# Designing a minibinder for the phosphocarrier protein HPr

The target is the phosphocarrier protein HPr from Eubacteriales.

Target sequence: MKTIACEIQSEEGLHARPAADFCEVASTFDSEITVQKQGKDEAFNGKSIISILCLGAVKGETVIVTANGNDEEQAITALAEVLAKG

Starting binder sequence: SKSAKFRAVRIKFRLYIRKFFRLLYRKRRLERRPASPEVRRQIAETKAKIKIYAARLIKLENVVGNDPEARRELLRILDKVADEEAEAYRRLQ

Structure prediction before any mutation:
């Protein structure tokens, strides 16, 4: 299991297009992907665009991405890059 | 039939995603107001409705599963509705 903290850089936050980009990348991995806001217990399915929209992360907020599976290292690296490009 | 399944999914998804975005923008407007017991109550009501529509949308997303073309169709609908509702929100500013 691998976990990383990512600060949201997108001016729009993790909204429509950035959320779709995140979910497309997450769906290419076998690992289970979850996302939650730092300091919150509710975790969201990172492969569901509706779940990511419900997370409602905005610019400047930190999200905790967790990947658990055979490709967890590659998943975390790719997803951190997606969030950094914002 | 597959035709009926895809049509019903698209119709429901468009209806629910539009309401979902309208609720998100309503929540944003309420969050910009000065805090008060009434504003807090309205935010809580709006959050509850967002959860209801999110659950309906996730169910439709699960019906589509991993079918790449069907997922692409839902994303096109979502993107179009998101643009329309964002424009409507800007016009109310």
């Amino acid at each position: 299991m691998k976990t990383i903290a990512c600060e949201i850089q997108s001016e729009e936050g993790l909204h429509a297009r950035p959320a779709a980009d995140f979910c497309e990348v997450a769906s290419t991995f076998d690992s289970e992907i979850t996302v939650q806001k730092q300091g919150k217990d509710e975790a969201f399915n990172g492969k569901s665009i509706i779940s990511i929209l419900c997370l409602g992360a905005v610019k400047g907020e930190t999200v905790i991405v967790t990947a658990n599976g055979n490709d967890e290292e590659q998943a975390i690296t790719a997803l951190a890059e997606v969030l950094a490009k914002g | 039939s597959k035709s009926a399944k895809f049509r019903a999914v698209r119709i429901k998804f468009r209806l629910y995603i539009r309401k979902f975005f309208r609720l998100l923008y309503r929540k944003r407007r309420l969050e910009r107001r000065p805090a008060s017991p009434e504003v807090r109550r309205q935010i809580a009501e709006t959050k509850a409705k967002i959860k209801i529509y999110a659950a309906r949308l996730i169910k439709l997303e699960n019906v589509v599963g991993n079918d790449p073309e069907a997922r692409r169709e839902l994303l096109r609908i979502l993107d179009k509705v998101a643009d329309e509702e964002a424009e409507a929100y800007r016009r109310l500013q």

All structures and outcomes here are computed predictions, and none has been tested experimentally.

## The contacts around target I49 and I50

The starting binder is the first reference, the design to beat, and its L57 rests against target I50. After L to Q at position 57, how well does it bind?

Probably far less well. No reliable bound arrangement emerges, which suggests that a polar amide is a poor partner for this hydrophobic spot.

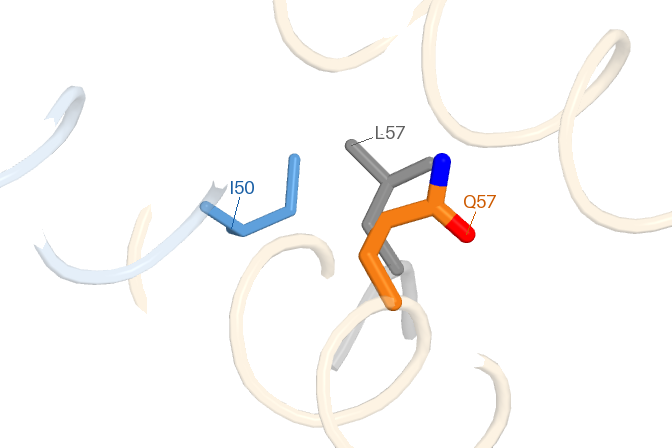
L to Q at position 57 beside target I50, with the old side chain gray, the new one orange and the target blue. These views use one predicted model apiece and draw its polar contacts as dashes; the text counts only contacts that most of the models share.

Binder F13 touches target I50, L75 touches target I49, and L78 touches target A16 and I49. Do F to L at position 13, L to Q at 75 and L to A at 78 together damage the interface?

Yes, binding likely suffers greatly, and the binder cannot be placed with confidence. Lost hydrophobic packing is a plausible cause, though no single replacement can be blamed.

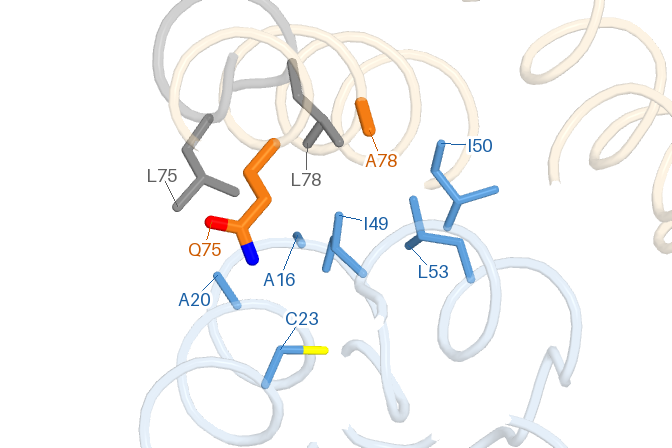
L to Q at position 75 and L to A at 78, with target A16, A20, I49 and their neighbors.

Binder E61 lies against target S48 and hydrogen-bonds to it and to the backbone of target I49. Is E to L at position 61, with L to V at 78 beside target A16 and I49, likely to strengthen binding?

No, it probably weakens it severely, leaving the binder's placement uncertain. Leucine's side chain cannot form those hydrogen bonds and valine has a shorter reach, so either could contribute.

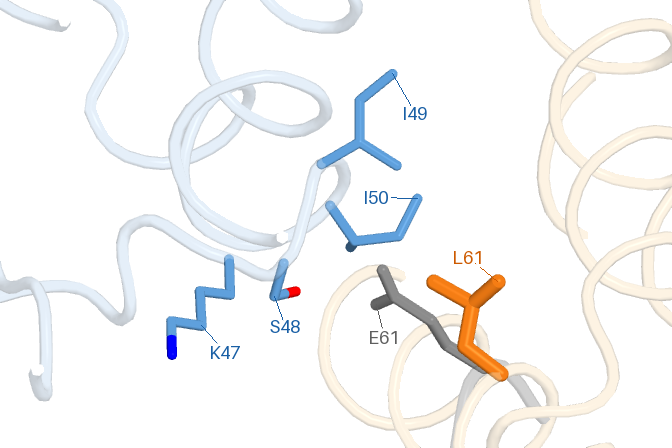
E to L at position 61, overlaid on the reference's pose, near target K47, S48, I49 and I50.

Would you expect L to A at position 57, which shortens the leucine against target I50, to help the binder engage?

No, it should hinder engagement. Alanine still touches target I50 but presumably buries less of it. The penalty is milder than with glutamine, suggesting that small and nonpolar is tolerated better here than polar.

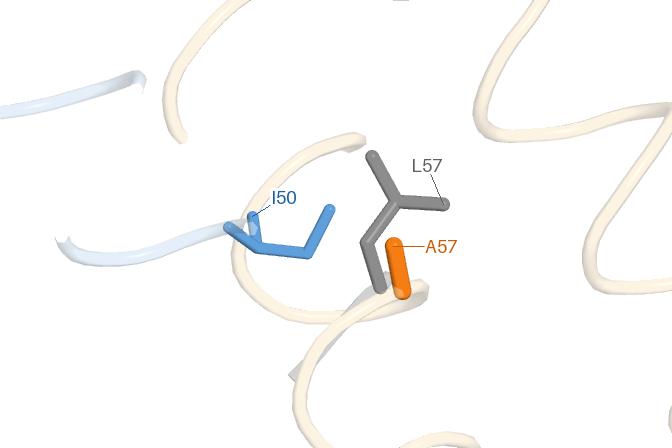
L to A at position 57 beside target I50.

## The first helix and the surface facing it

Binder F21 sits against target L53, while G65, on the second helix, has no stable contact. Is a design with F to M at position 21 and G to K at 65 affinity-enhancing, affinity-reducing or neutral?

It is predicted to be strongly affinity-enhancing and becomes the reference. M21 lies against target H15, binder Y25 hydrogen-bonds to that histidine, and binder F20 and L24 gain packing with target I50 and L53 respectively. Flexible methionine may let the first helix settle more broadly. K65 makes no lasting contact but could stabilize its helix, so the credit cannot be assigned.

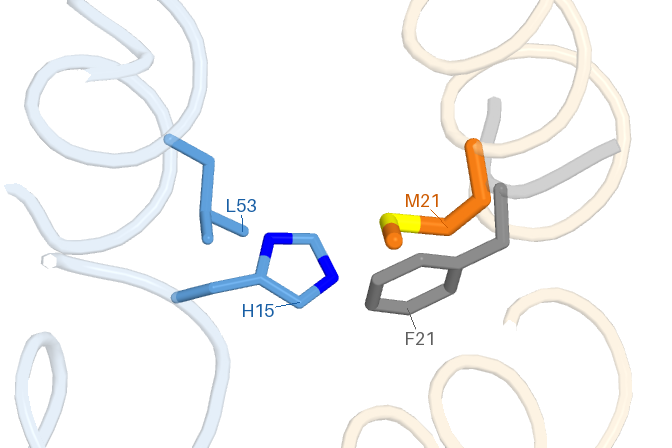
F to M at position 21 with target H15 and L53.

In this reference, binder F13 only grazes target I50. Does F to D at position 13 enhance binding?

No, predicted binding is essentially unaltered, and the reference stays. The aspartate has no stable contact, binder E61 gains packing against target I50, and binder L78 loses target L53. Position 13 appears peripheral.

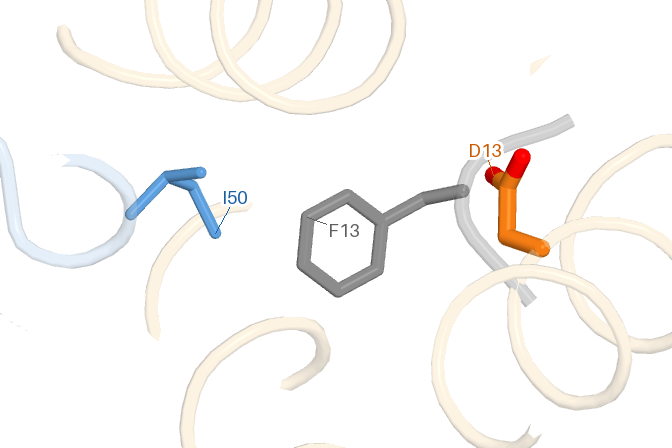
F to D at position 13 near target I50.

Binder R10 and K19, on the first helix, and E38, on the second, have no consistent partner on the target. After R to F at position 10, K to P at 19 and E to R at 38, how well does the binder bind?

Probably better than before, and all three replacements enter the reference. None of the new residues holds a target contact, so the contacts do not explain the gain.

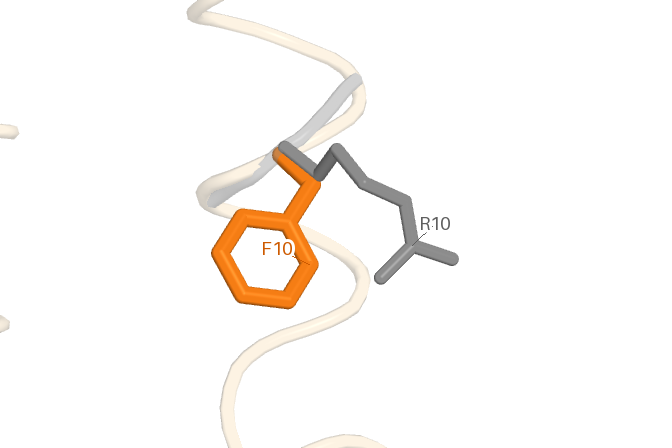
R to F at position 10, with no target residue near enough to draw.

## The polar contacts near target K47, S48 and H15

Binder R71, on the third helix, brushes target C23, S27, K47 and I49. Can you tell whether R to E at position 71 damages the interface?

Binding likely holds, and the reference is unchanged. The glutamate finds no regular partner, and binder L78 loses target L53. Tolerance of a charge reversal suggests that the arginine's glancing contacts matter little.

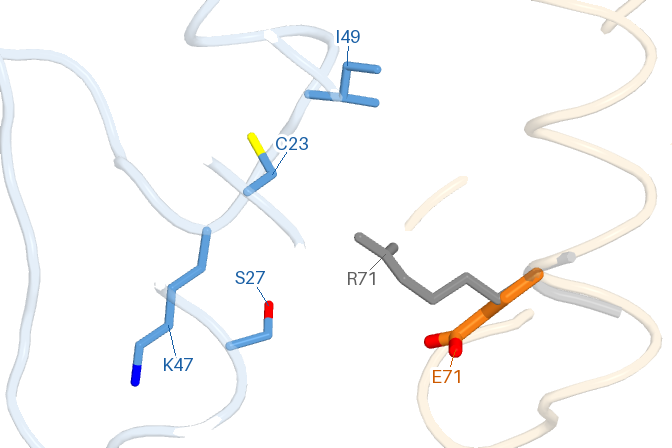
R to E at position 71 with target C23, S27, K47 and I49.

Binder E61 still hydrogen-bonds to target S48 and the I49 backbone. Is E to M at position 61 likely to strengthen binding?

No, it probably weakens it. Methionine merely skims target I50, and binder F13 loses its packing there, although binder R28 gains target V58. With this replacement made alone, the missing hydrogen bonds are the likeliest explanation.

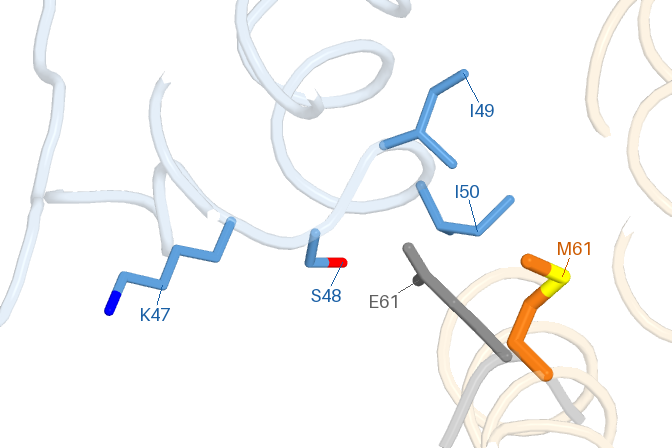
E to M at position 61 with target K47, S48, I49 and I50.

Binder Y25 packs and hydrogen-bonds with target H15, E61 bonds to target S48 and I49, and R71 has only its glancing contacts. Would you expect Y to R at position 25, E to Q at 61 and R to E at 71 to help engagement?

No, together they should hinder it. R25 and E71 hold no contacts, Q61 only brushes target I49 and I50, and binder F13 and M21 lose their packing. The replacement at 71 is neutral alone, so suspicion falls on the other two. A neutral amide may accept hydrogen bonds less effectively than a carboxylate.

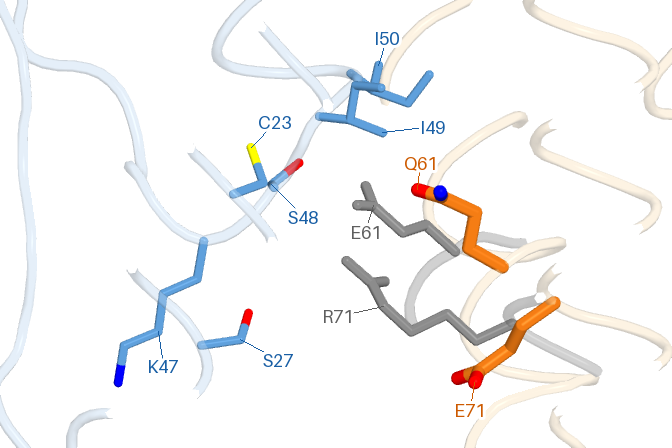
E to Q at position 61 and R to E at 71, with target S27, K47, S48, I49 and their neighbors.

Binder M21 touches target H15, while P19 and P37 have no stable contacts. How would you classify the effect on affinity of P to K at position 19, M to F at 21 and P to E at 37?

It is predicted to be sharply affinity-reducing. F21 touches target H15 and L53, but binder Y25 loses H15 and binder L24 loses L53, while K19 and E37 remain unengaged. The bulky ring may keep its neighbors from settling, though the other replacements could also matter.

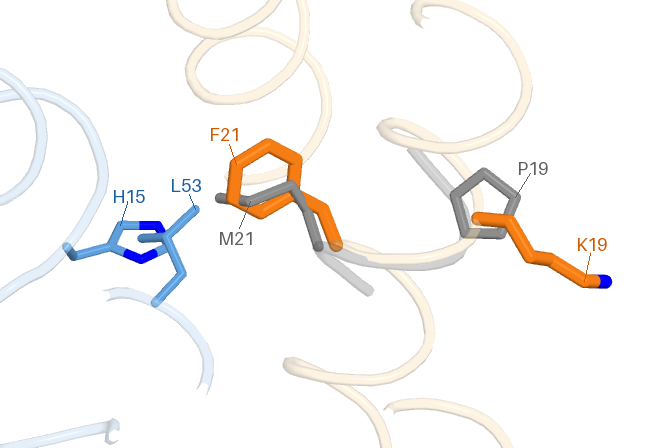
M to F at position 21 and P to K at 19, with target H15 and L53.

## The surface from target H15 to A20

Binder D79, on the third helix, forms a salt bridge with target R17 in the starting design but has no stable contact in the reference. Does D to F at position 79 enhance binding?

Yes, it is predicted to, and this design becomes the reference. The ring lies across target A16, R17 and A20, and binder D83 now pairs with R17, although binder L78 loses target L53. The alanines and the arginine's aliphatic stem probably offer a good nonpolar platform.

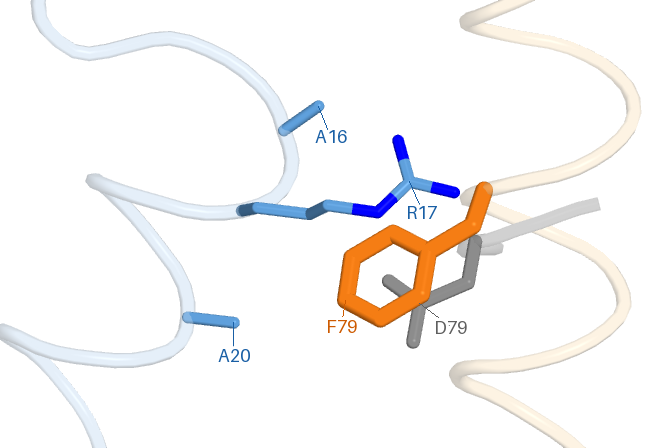
D to F at position 79 with target A16, R17 and A20.

After F to G at position 79, which removes the ring from target A16, R17 and A20, how well does the binder bind?

Probably less well than before. Glycine makes no lasting contact. Binder R71 gains a hydrogen bond to target S27, and binder L78 and A82 reach target L53 and A16 respectively, but these apparently cannot make up for the ring.

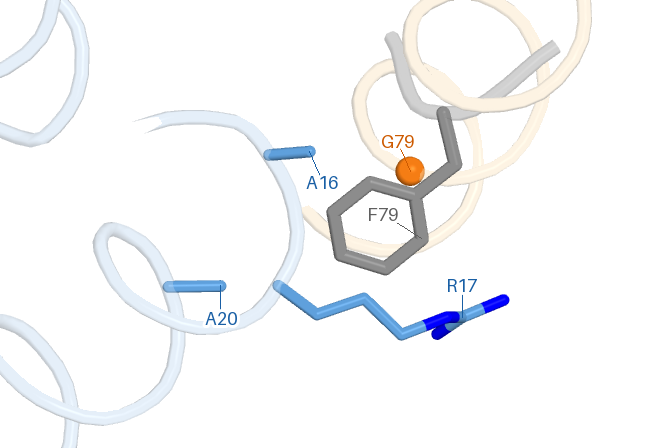
F to G at position 79 with target A16, R17 and A20.

Binder L78 now rests against target I49. Does L to M at position 78 damage the interface?

No, binding likely holds, though the reference keeps leucine. Methionine touches target A16 and I49, while binder M21 loses target H15. A hydrophobic side chain of similar size seems to serve equally well.

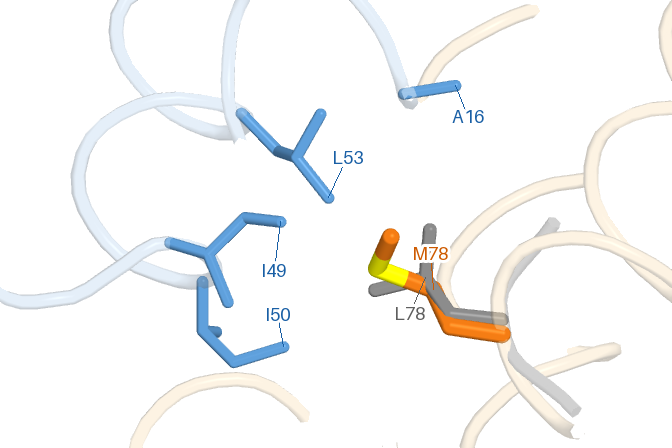
L to M at position 78 with target A16, I49, I50 and L53.

Is M to T at position 21, where the methionine lies against target H15, likely to strengthen binding?

No, it is probably neutral, and it is not carried forward. Threonine has no regular contact, binder Y25 loses its hydrogen bond to target H15, and binder K27 nears the like-charged target K37. Neither the methionine's packing nor that bond seems essential.

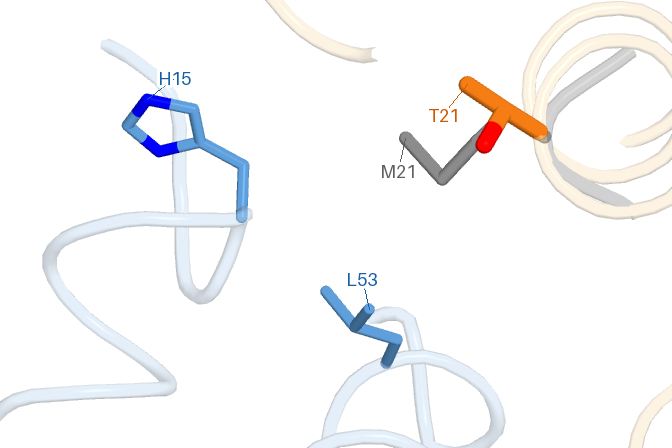
M to T at position 21 with target H15 and L53.

## The second and third helices

Would you expect L to Q at position 78, the leucine against target I49, to help the binder engage?

No, it should hinder engagement greatly. Glutamine meets target L53 instead, and binder M21 and Y25 both lose target H15, although binder E61 and R71 gain contacts with target I50 and S27 respectively. Since methionine is tolerated, polarity is a likelier problem than size.

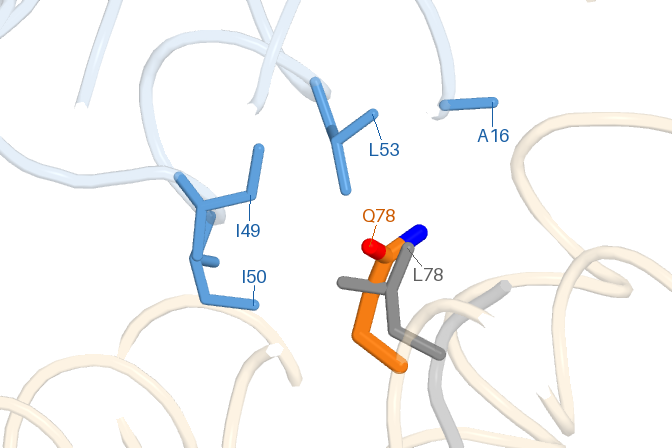
L to Q at position 78 with target A16, I49, I50 and L53.

Binder L57 touches target I50, and F79 covers target A16, R17 and A20. Does L to Y at position 57 with F to V at 79 raise affinity, lower it or leave it alone?

The pair is predicted to lower it greatly. Tyrosine still meets target I50, but valine hardly reaches the surface the ring covered. Binder R71 and L75 gain target S27 and E24 respectively, and binder K27 approaches target K37. Lost coverage at 79 and crowding at 57 are both plausible causes.

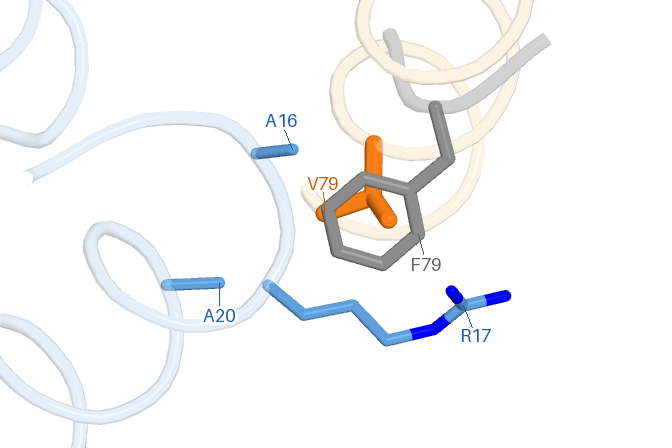
F to V at position 79 with target A16, R17 and A20.

Binder Q42, on the second helix, has no consistent contact with the target. Does Q to E at position 42 enhance binding?

No, computed binding is about the same, and the reference stands. The glutamate is equally unengaged, which probably explains the result. Binder M21 loses target H15 and binder K27 nears target K37, at no evident cost.

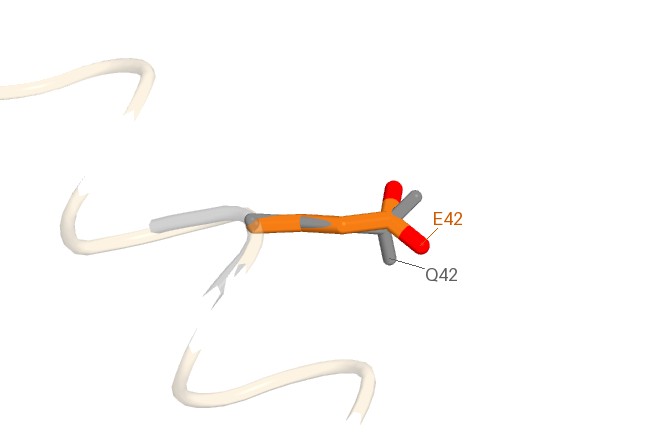
Q to E at position 42, with no target residue near enough to draw.

The binder's own I50 grazes target C54, its L57 touches target I50, and its E61 bonds to target S48 and I49. After I to V at position 50, L to W at 57 and E to G at 61, how well does it bind?

Probably far less well. V50 packs against target C54, W57 keeps target I50, and binder L78 gains target L53, but G61 holds no contact and binder K27 again nears target K37. The lost hydrogen bonds are a likely factor, and tryptophan's bulk may be another.

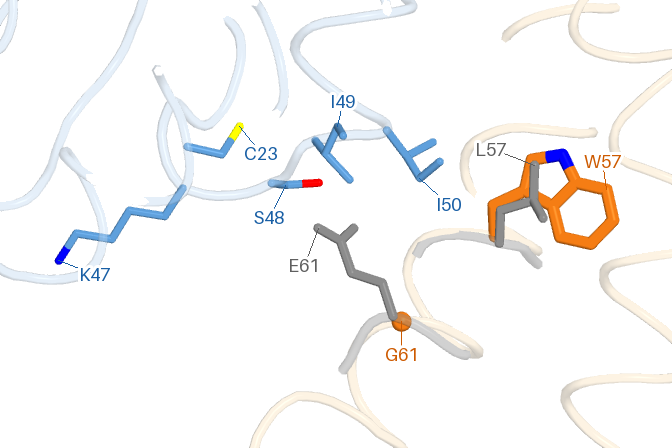
E to G at position 61 and L to W at 57, with target C23, K47, S48, I49 and I50.

## The whole interface

The best design is the reference that gains F79, and it is predicted to bind far better than the start, with a confidently modelled interface. It carries R to F at position 10, K to P at 19, F to M at 21, E to R at 38, G to K at 65 and D to F at 79.

Final binder sequence: SKSAKFRAVFIKFRLYIRPFMRLLYRKRRLERRPASPRVRRQIAETKAKIKIYAARLIKLENVVKNDPEARRELLRILFKVADEEAEAYRRLQ

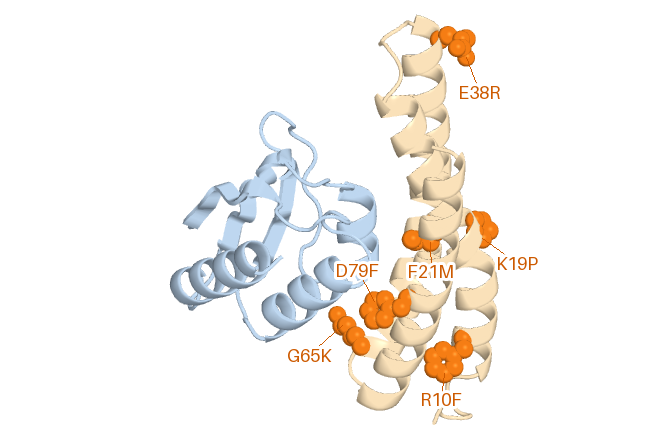
The final complex, with the target pale blue, the binder pale orange and side chains that differ from the start as orange spheres.

What does HPr want from a binder?

The predictions favor hydrophobic cover over target I49, I50, L53 and C54, supplied mainly by binder F20, L24, L57, I58, L75 and L78. Leucine fares best of the residues tried at 57, and leucine or methionine suits 78. Beside this patch, they favor glutamate at 61, hydrogen-bonded to target S48 and the I49 backbone, and phenylalanine at 79 over target A16, R17 and A20, with binder D83 pairing with R17. Methionine or threonine works at 21, with binder Y25 resting against target H15.

They disfavor polar or very small residues at 57, glutamine at 78, giving up the carboxylate at 61 and removing the ring at 79. Aromatic residues at 21 and 57 also look unfavorable, but that evidence comes only from combined replacements. Binder positions 13, 42 and 71 each accept an acidic residue with little predicted effect.